Mutating an antibody Fv against a Streptomyces DUF397 domain-containing protein

The target is a DUF397 domain-containing protein from Streptomyces: MNPVGCDGYEEHPLLHTRVRDTASRGEGELTAVTHELRGDGRSVRIAHIRPASGIEWTTSADNIRAAFEDPGAPTHRTA

The starting Fv, with VH and VL each numbered sequentially: VH: QITLKESGPTLVKPTQTLTLTCTFSGFSLSTSYIGVSWIRQPPGKALEWLASIAGRRPNVYNPSLKSRLTVTKDTSKNQVVLTMTNMDPVDTATYYCARTDGPRFDYWGQGTLVTVSS VL: DIQMTQSPSSLSTSVGDRVTITCRASQDIYSWLAWYQQKPGKAPKLLIYDASYLQSGVASRFSGSGSGTDFTFTISSLQPEDVATYFCQQKDEKSMTFGQGTKLEIK

Backbone model:
């Protein structure tokens, strides 16, 4: 399993890269993976995703996949 | 805007218990990953992390000080309280509260100097 | 218990110079390291998080690199307003620790 700090943050291999959320079909930067306790004591892994708009959403970390930009195509980040 | 401010006594006697309150605005402790941390700095010396508290995770304490420290929160008042027992002159420091957002302390209060002397 | 060693403890250099400060952890801390600036009488200001990522609103002349145990903070071209003390900060599975600091002055 990936390392988890005292703050509940996981050192996920996709951190700071573009990911796709398979549940919402949205894409964005993976900014964090947090380990959170539910009311029944279960620990769940939550992915935090930031789109170009800057407003983050969350999904299960099990829903994320790497998303790669085509190396030869313009990106939405260019003017 | 996000702000934090420390309040409490500025002078305590040895053996007394220090109680400091951090009042913050612009964010909430409703999420499990946003928290508040207490950090102190003796005059001219390095920063020392004391404790962290967040929404639904266990509090985390500096292991070397854990027996003397308690943090609690009041989410409705946007407050976090630090209690530190058995104060000693070596505990003289500026005490800060700071927002904890993931791997970082991104907003800090101005700090409050607490002097411990007989 | 993780020990942090920050070097140098002080540094005096000229405007426009490249400044390099290092932190070394006693064990692998992955990329769990941040860099802060502190001016006299003020609270610390976060500059770099996750070893190499620039905090929003921080000038691009500041950068960080490294992973594992060896970390470097760089100011590419020193400005007069950069006179301050700089601290690294790490975490592990149980605690958080700050370096002793580097006092940066302009000669």
């Amino acid at each position: 399993m990936n390392p988890v700090g005292c703050d509940g943050y996981e050192e996920h291999p996709l951190l700071h890269t573009r990911v796709r959320d398979t549940a919402s079909r949205g894409e964005g930067e993976l900014t964090a993976v947090t380990h959170e306790l539910r009311g029944d004591g279960r620990s769940v892994r939550i992915a935090h995703i930031r789109p170009a708009s800057g407003i983050e959403w969350t999904t299960s970390a099990d829903n994320i996949r790497a998303a790669f930009e085509d190396p030869g195509a313009p990106t939405h980040r260019t003017a | 805007q996000i702000t934090l401010k420390e309040s409490g006594p500025t002078l305590v006697k040895p053996t007394q218990t220090l109680t400091l309150t951090c009042t913050f605005s612009g964010f909430s402790l409703s999420t499990s990953y946003i928290g508040v941390s207490w950090i102190r700095q003796p005059p001219g010396k390095a920063l020392e992390w004391l404790a962290s508290i967040a929404g639904r995770r266990p509090n985390v304490y500096n292991p070397s000080l854990k027996s003397r420290l308690t943090v609690t929160k009041d989410t409705s008042k946007n407050q976090v309280v630090l209690t530190m027992t058995n104060m000693d002159p070596v505990d003289t420091a500026t005490y800060y509260c700071a927002r904890t957002d993931g791997p970082r302390f991104d907003y800090w209060g101005q700090g409050t100097l607490v002097t411990v002397s007989s | 218990d993780i020990q942090m060693t920050q070097s140098p403890s002080s540094l005096s250099t000229s405007v426009g110079d490249r400044v390099t400060i290092t932190c070394r952890a006693s064990q692998d801390i992955y990329s769990w390291l941040a860099w802060y600036q502190q001016k006299p009488g003020k609270a610390p200001k976060l500059l770099i998080y996750d070893a190499s990522y620039l905090q929003s609103g921080v000038a691009s002349r500041f950068s960080g690199s490294g992973s594992g145990t060896d970390f470097t903070f760089t100011i590419s071209s020193l400005q007069p307003e950069d006179v301050a003390t700089y601290f690294c900060q790490q975490k592990d599975e149980k605690s958080m620790t700050f370096g002793q600091g580097t006092k940066l002055e302009i000669k």

Nothing here is measured in a lab; every structure and outcome is a computer prediction.

1. What does VL Y49H do? Predicted binding is greatly reduced. This framework tyrosine only grazes target H16, yet with histidine the model cannot place the Fv with confidence. So slight a contact does not explain the loss. The starting design remains the current lead.

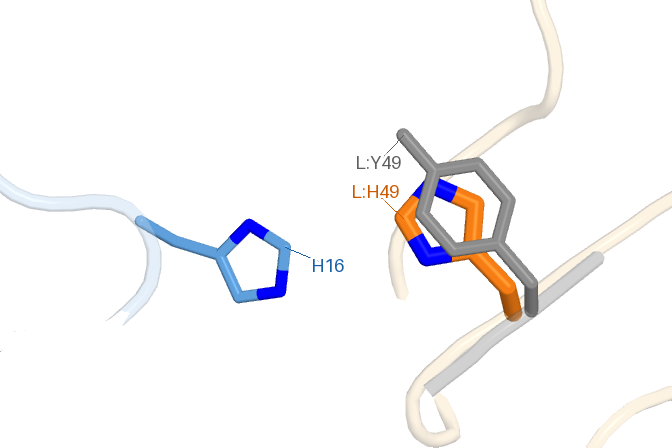
VL Y49H is laid onto the earlier pose near target H16, with the old side chain gray, the new one orange and target residues blue. Throughout, dashed lines are the polar contacts of just the one model drawn; the text counts only contacts that most of the models share.

2. How do VL Y53T and VL K91L fare together? The pair is expected to hurt badly and is dropped. In the current lead, Y53 in CDR-L2 rests against target H16, while K91 in CDR-L3 packs against target D7 and forms a salt bridge with it. The variant has no reliable pose, and this step alone cannot divide the blame.

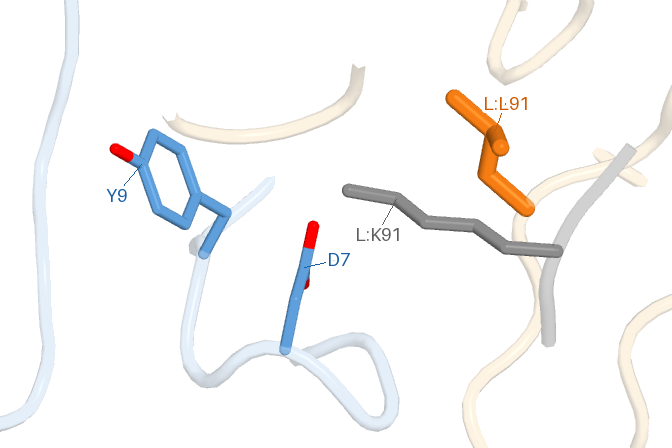
VL K91L, one of the two mutations, is laid onto the earlier pose beside target D7 and Y9.

3. What about VL K91L alone? It too is predicted to bind far worse, so K91 stays. Even with VL Y53 present, no dependable pose emerges. Leucine cannot pair with the carboxylate of target D7, which suggests that the lysine's positive charge matters.

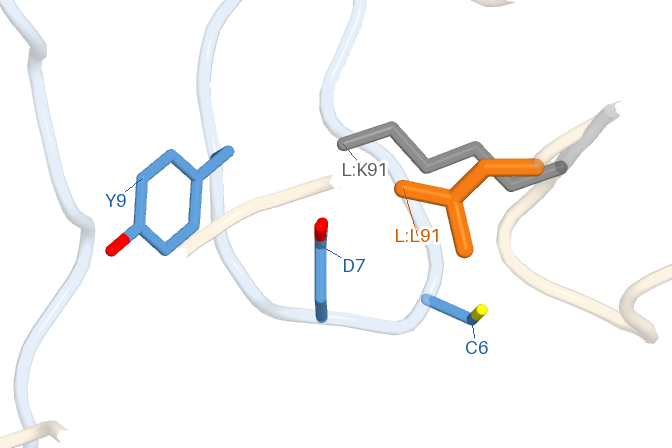
VL K91L is overlaid on the earlier pose with target C6, D7 and Y9.

4. What follows from VH P103R in CDR-H3? Predicted binding is essentially unchanged, and proline is kept. Arginine gives up proline's packing against target Y9, but hydrogen-bonds to target H16 and to the backbone of target T31, against which it also packs. Target Y9 loses its packing with VH Y33 and gains contact with VH R57. The gains and losses appear to cancel.

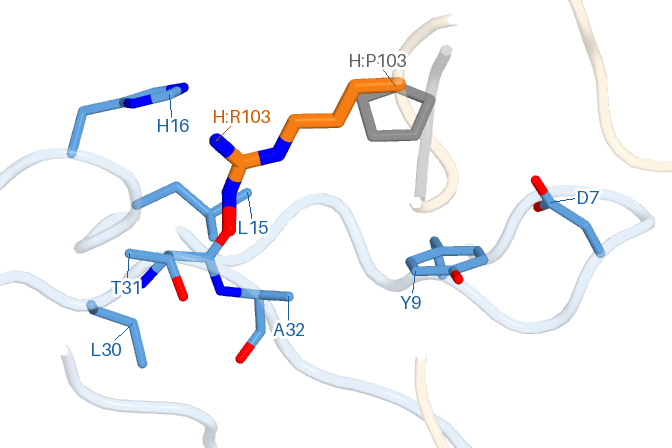
VH P103R is shown with target residues including Y9, H16 and T31.

5. How does VH Y33K in CDR-H1 compare? It is predicted to bind better and becomes the current lead. Lysine keeps the backbone hydrogen bond to target Y9 and the packing against target Y9 and H48, while adding a hydrogen bond to target T31 and a salt bridge with target E56. These gains plausibly outweigh the nearby positive charge of target R50 and the lost packing against target T34.

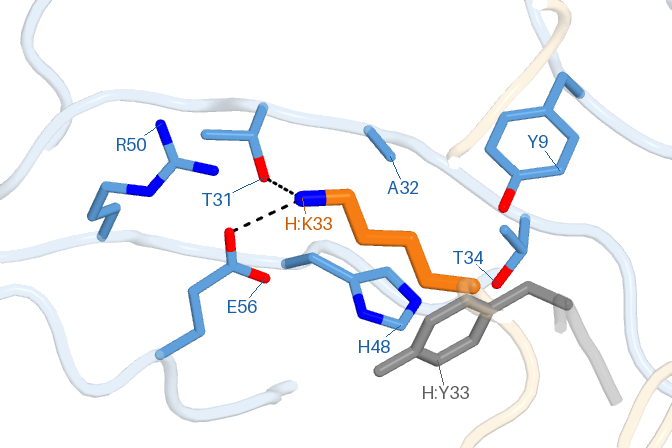
VH Y33K is shown with target residues including Y9, T31, H48, R50 and E56.

6. What is the effect of VL Y53N? Predicted binding is reduced, so tyrosine stays. Its ring lies against target H16, which the shorter asparagine hardly reaches. A broad aromatic face probably suits this histidine better than a small amide does.

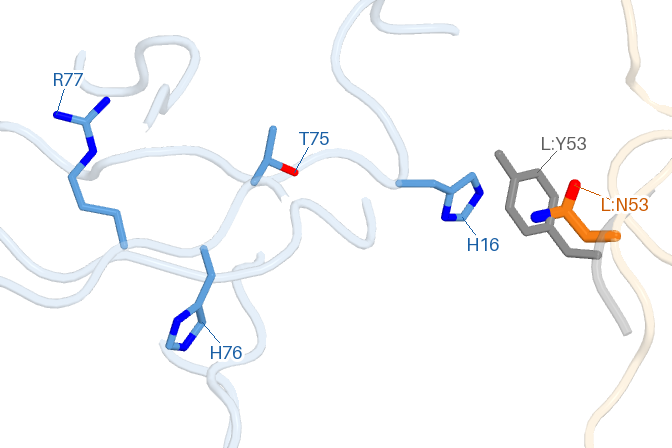
VL Y53N appears beside target H16, T75, H76 and R77.

7. What happens with VL W32V in CDR-L1? The variant is predicted to bind about as well and is not adopted. Tryptophan covers target P3, V4, G5 and E11 and hydrogen-bonds to E11, whereas valine retains only the packing against E11. New packing of VH V60 against target D7 and VH P103 against target Y9 may compensate, but other contacts with Y9 disappear, so the tolerance is hard to explain.

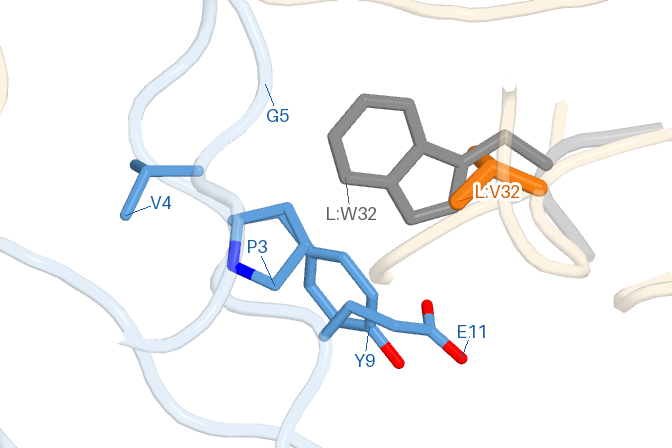
VL W32V is drawn with target P3, V4, G5, Y9 and E11.

8. What comes of combining VL Y30N and VL Y49R? By the model, this variant is less likely to bind, and neither mutation is kept. In CDR-L1, asparagine gains a hydrogen bond to target E11 but loses tyrosine's packing against target P3. Framework Y49 packs against target H16 in the current lead, while arginine only brushes it. Losing either ring could be responsible.

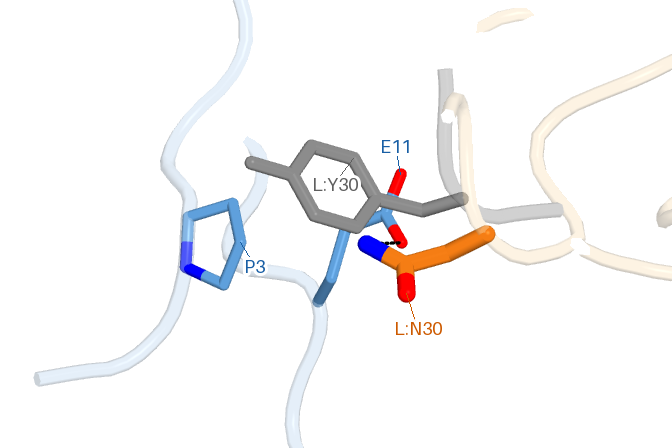
VL Y30N, one of the two mutations, is shown with target P3 and E11.

9. How does VL E93S in CDR-L3 fare? Predicted binding stays about level, and the current lead stands. Glutamate and serine both merely skim target V4, G5 and C6, so the charge here seems to contribute little.

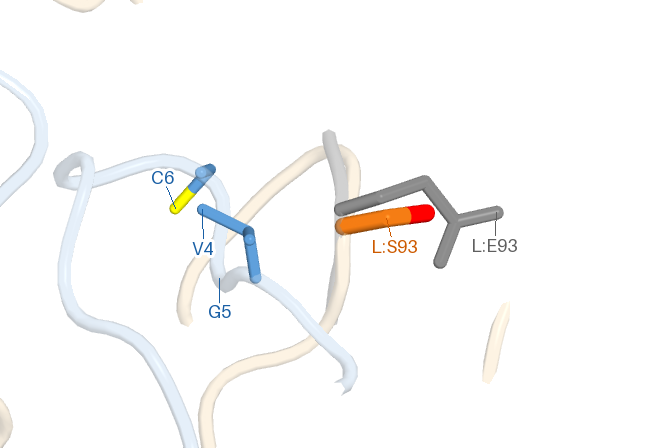
VL E93S appears next to target V4, G5 and C6.

10. What do VH R56K and VH R57Y do in CDR-H2? Together they are expected neither to help nor to hurt, and both arginines stay. Lysine preserves the packing against target E36 and adds a main-chain hydrogen bond with target L37. Tyrosine lies against target D7, G8 and H35, but gives up arginine's hydrogen bond to the D7 backbone and its packing against target Y9. This looks like an even trade.

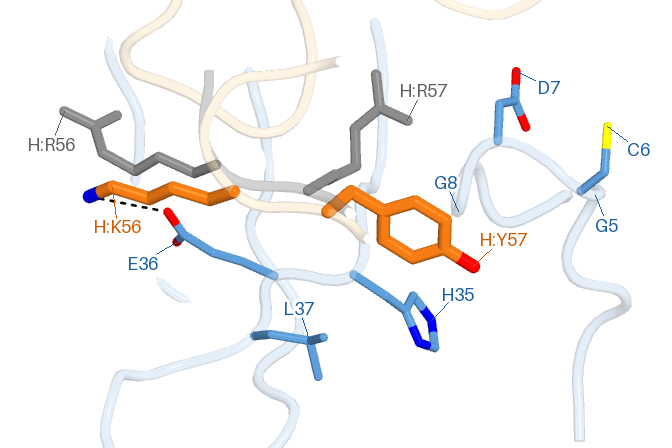
VH R56K and VH R57Y are drawn with target residues including D7, G8, H35, E36 and L37.

11. What follows from VL D92M in CDR-L3? It is predicted to destabilize the complex severely and is dropped. D92 shares a backbone-to-backbone hydrogen bond with target C6, and the variant yields no trustworthy pose. Methionine has the same backbone groups, so that bond alone is no explanation. Aspartate may help hold the loop in shape, or methionine may not fit.

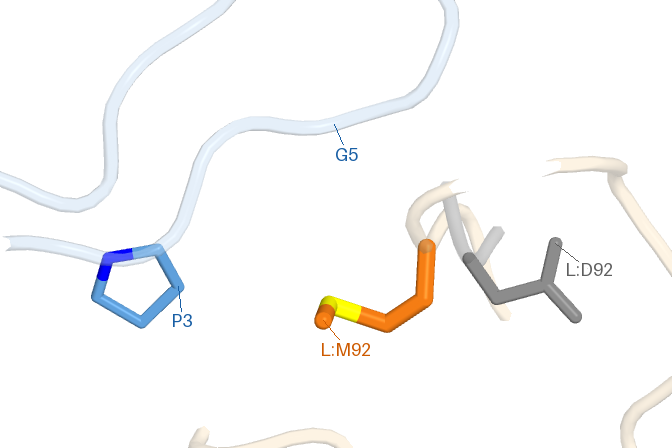
VL D92M is laid onto the earlier pose near target P3 and G5.

12. What happens with VH G102P in CDR-H3? Predicted binding is improved, and this variant becomes the current lead. Glycine's backbone hydrogen bond to target Y9 gives way to proline packing against target D7 and Y9. Target Y9 also loses its contacts with VH K33, while gaining packing from VH P103 and VL W32 and a hydrogen bond from VL D50. Proline may help both by supplying a nonpolar surface and by stiffening the loop.

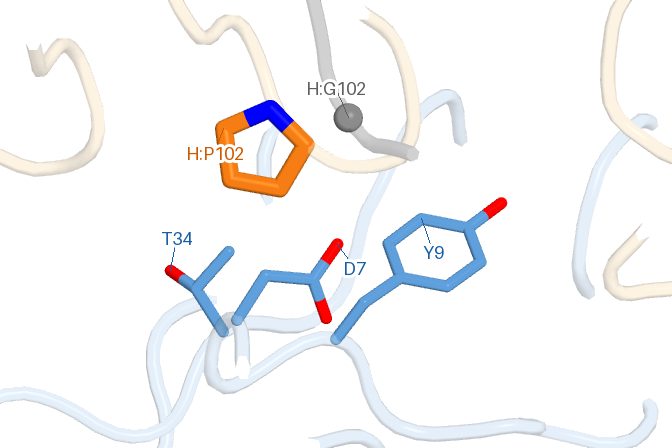
VH G102P is shown with target D7, Y9 and T34.

13. How does VH S32A in CDR-H1 compare? It is predicted to bind worse and is set aside. Serine makes only glancing contact with target E36 and H48. Alanine packs against E36, and VH R56 gains a salt bridge to the same glutamate. These apparent gains leave the decline unexplained.

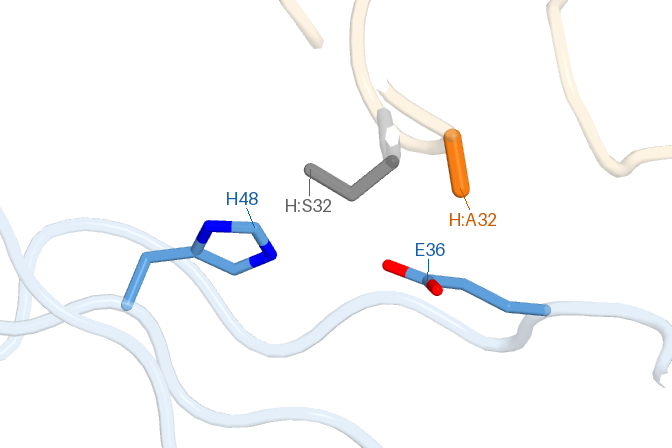
VH S32A appears beside target E36 and H48.

14. What does VH P58T do in CDR-H2? It leaves predicted binding much the same, and proline is retained. Threonine scarcely reaches target L37, against which proline rests, while VH K33 regains packing against target A32. The contact with L37 therefore seems dispensable or easily offset.

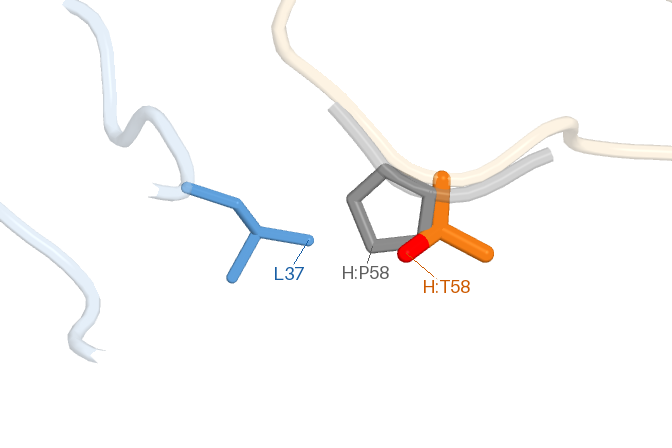
VH P58T is drawn next to target L37.

15. What if VH K33Y restores the starting tyrosine? The reversal is expected to hurt, so lysine stays. Both residues pack against target T34 and H48 in these models, and the contacts do not account for the difference. The preference does agree with step 5, now with VH P102 present.

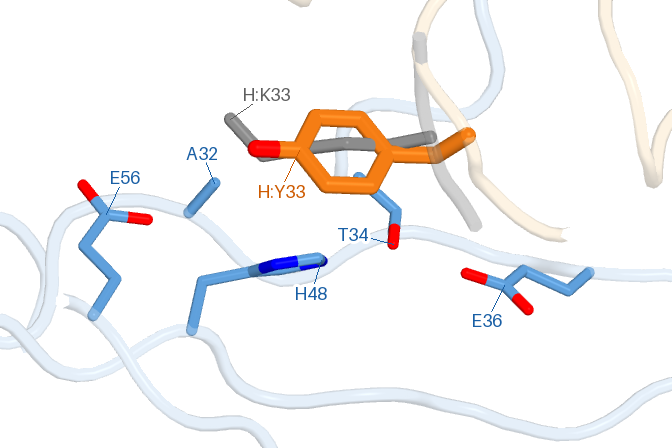
VH K33Y is shown with target A32, T34, E36, H48 and E56.

16. What comes of pairing VH S32I with VH V60A? The pair is predicted to stabilize the complex, and both mutations enter the current lead. Isoleucine packs against target E36 and H48, which serine hardly reaches, while alanine in CDR-H2 gives up most of valine's contact with target C6. Target E36 also gains a backbone hydrogen bond with VH K33 and a salt bridge with VH R57. A closer fit around E36 is a plausible cause, but neither mutation is tested alone.

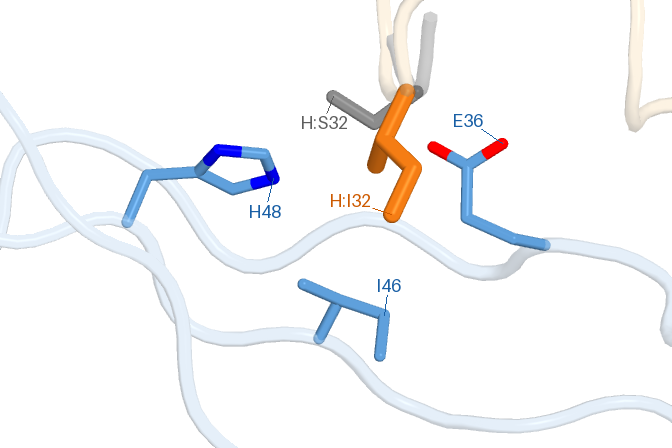
VH S32I, one of the two mutations, appears with target E36, I46 and H48.

17. What is the effect of VH K33F? Predicted binding is sharply reduced, and lysine stays. Phenylalanine still packs against target T34 and H48, but the salt bridge with target E56 and the backbone hydrogen bond to target E36 are gone. Taken with the tyrosine comparisons, this suggests that the site prefers a flexible, positively charged side chain to an aromatic ring.

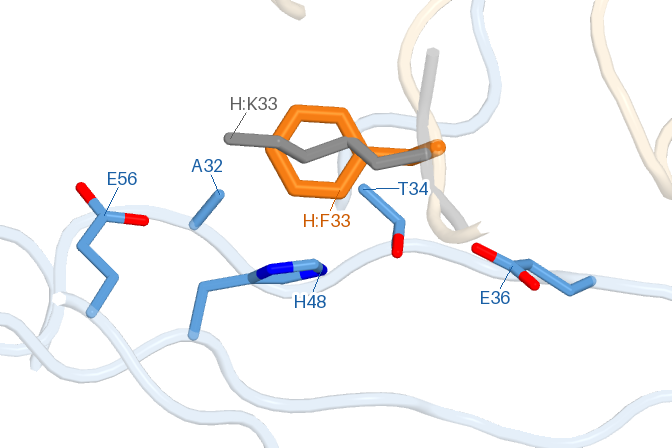
VH K33F is drawn with target A32, T34, E36, H48 and E56.

The best design overall comes from step 16. It carries VH S32I, Y33K, V60A and G102P with VL unaltered, and is predicted to bind far better than the start, with a confidently modelled interface.

Its sequence is: VH: QITLKESGPTLVKPTQTLTLTCTFSGFSLSTIKIGVSWIRQPPGKALEWLASIAGRRPNAYNPSLKSRLTVTKDTSKNQVVLTMTNMDPVDTATYYCARTDPPRFDYWGQGTLVTVSS VL: DIQMTQSPSSLSTSVGDRVTITCRASQDIYSWLAWYQQKPGKAPKLLIYDASYLQSGVASRFSGSGSGTDFTFTISSLQPEDVATYFCQQKDEKSMTFGQGTKLEIK

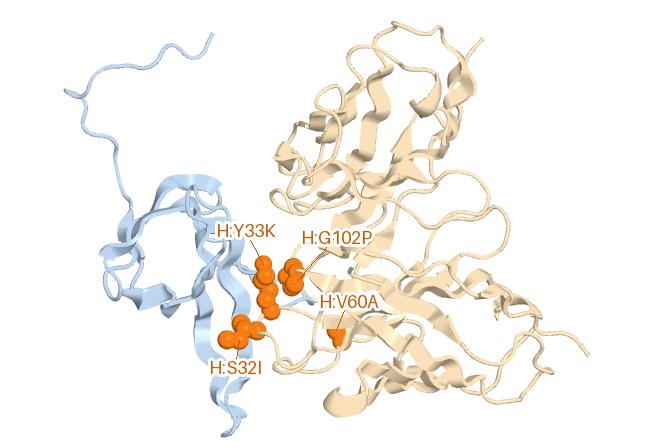
The whole final complex shows the target in pale blue and the Fv in pale orange, with side chains that differ from the start as orange spheres.

Along the target's N-terminal loop, the predictions favor a positive charge at VL K91 to meet target D7, and aspartate at VL D92, whose backbone pairs with target C6. They also favor proline over glycine at VH 102, where it joins VH P103, VL W32 and VL D50 around target Y9. Beside target H16, they favor keeping the tyrosines VL Y49 and Y53.

Across the strands bearing target T34, E36 and H48, the predictions favor lysine at VH 33, which can pack with its hydrocarbon stem and reach target E56 with its charged tip. Next to it they favor the branched, nonpolar VH I32, at least in combination with VH A60.

The mutations to avoid, by the model, are tyrosine or phenylalanine at VH 33, alanine at VH 32, VL Y53N, the VL Y30N and Y49R pair, and especially VL Y49H, K91L and D92M. There appears to be more freedom at VL 32 and 93 and at VH 58 and 103, as well as at VH 56 and 57 changed together, where the replacements tried leave predicted binding about the same.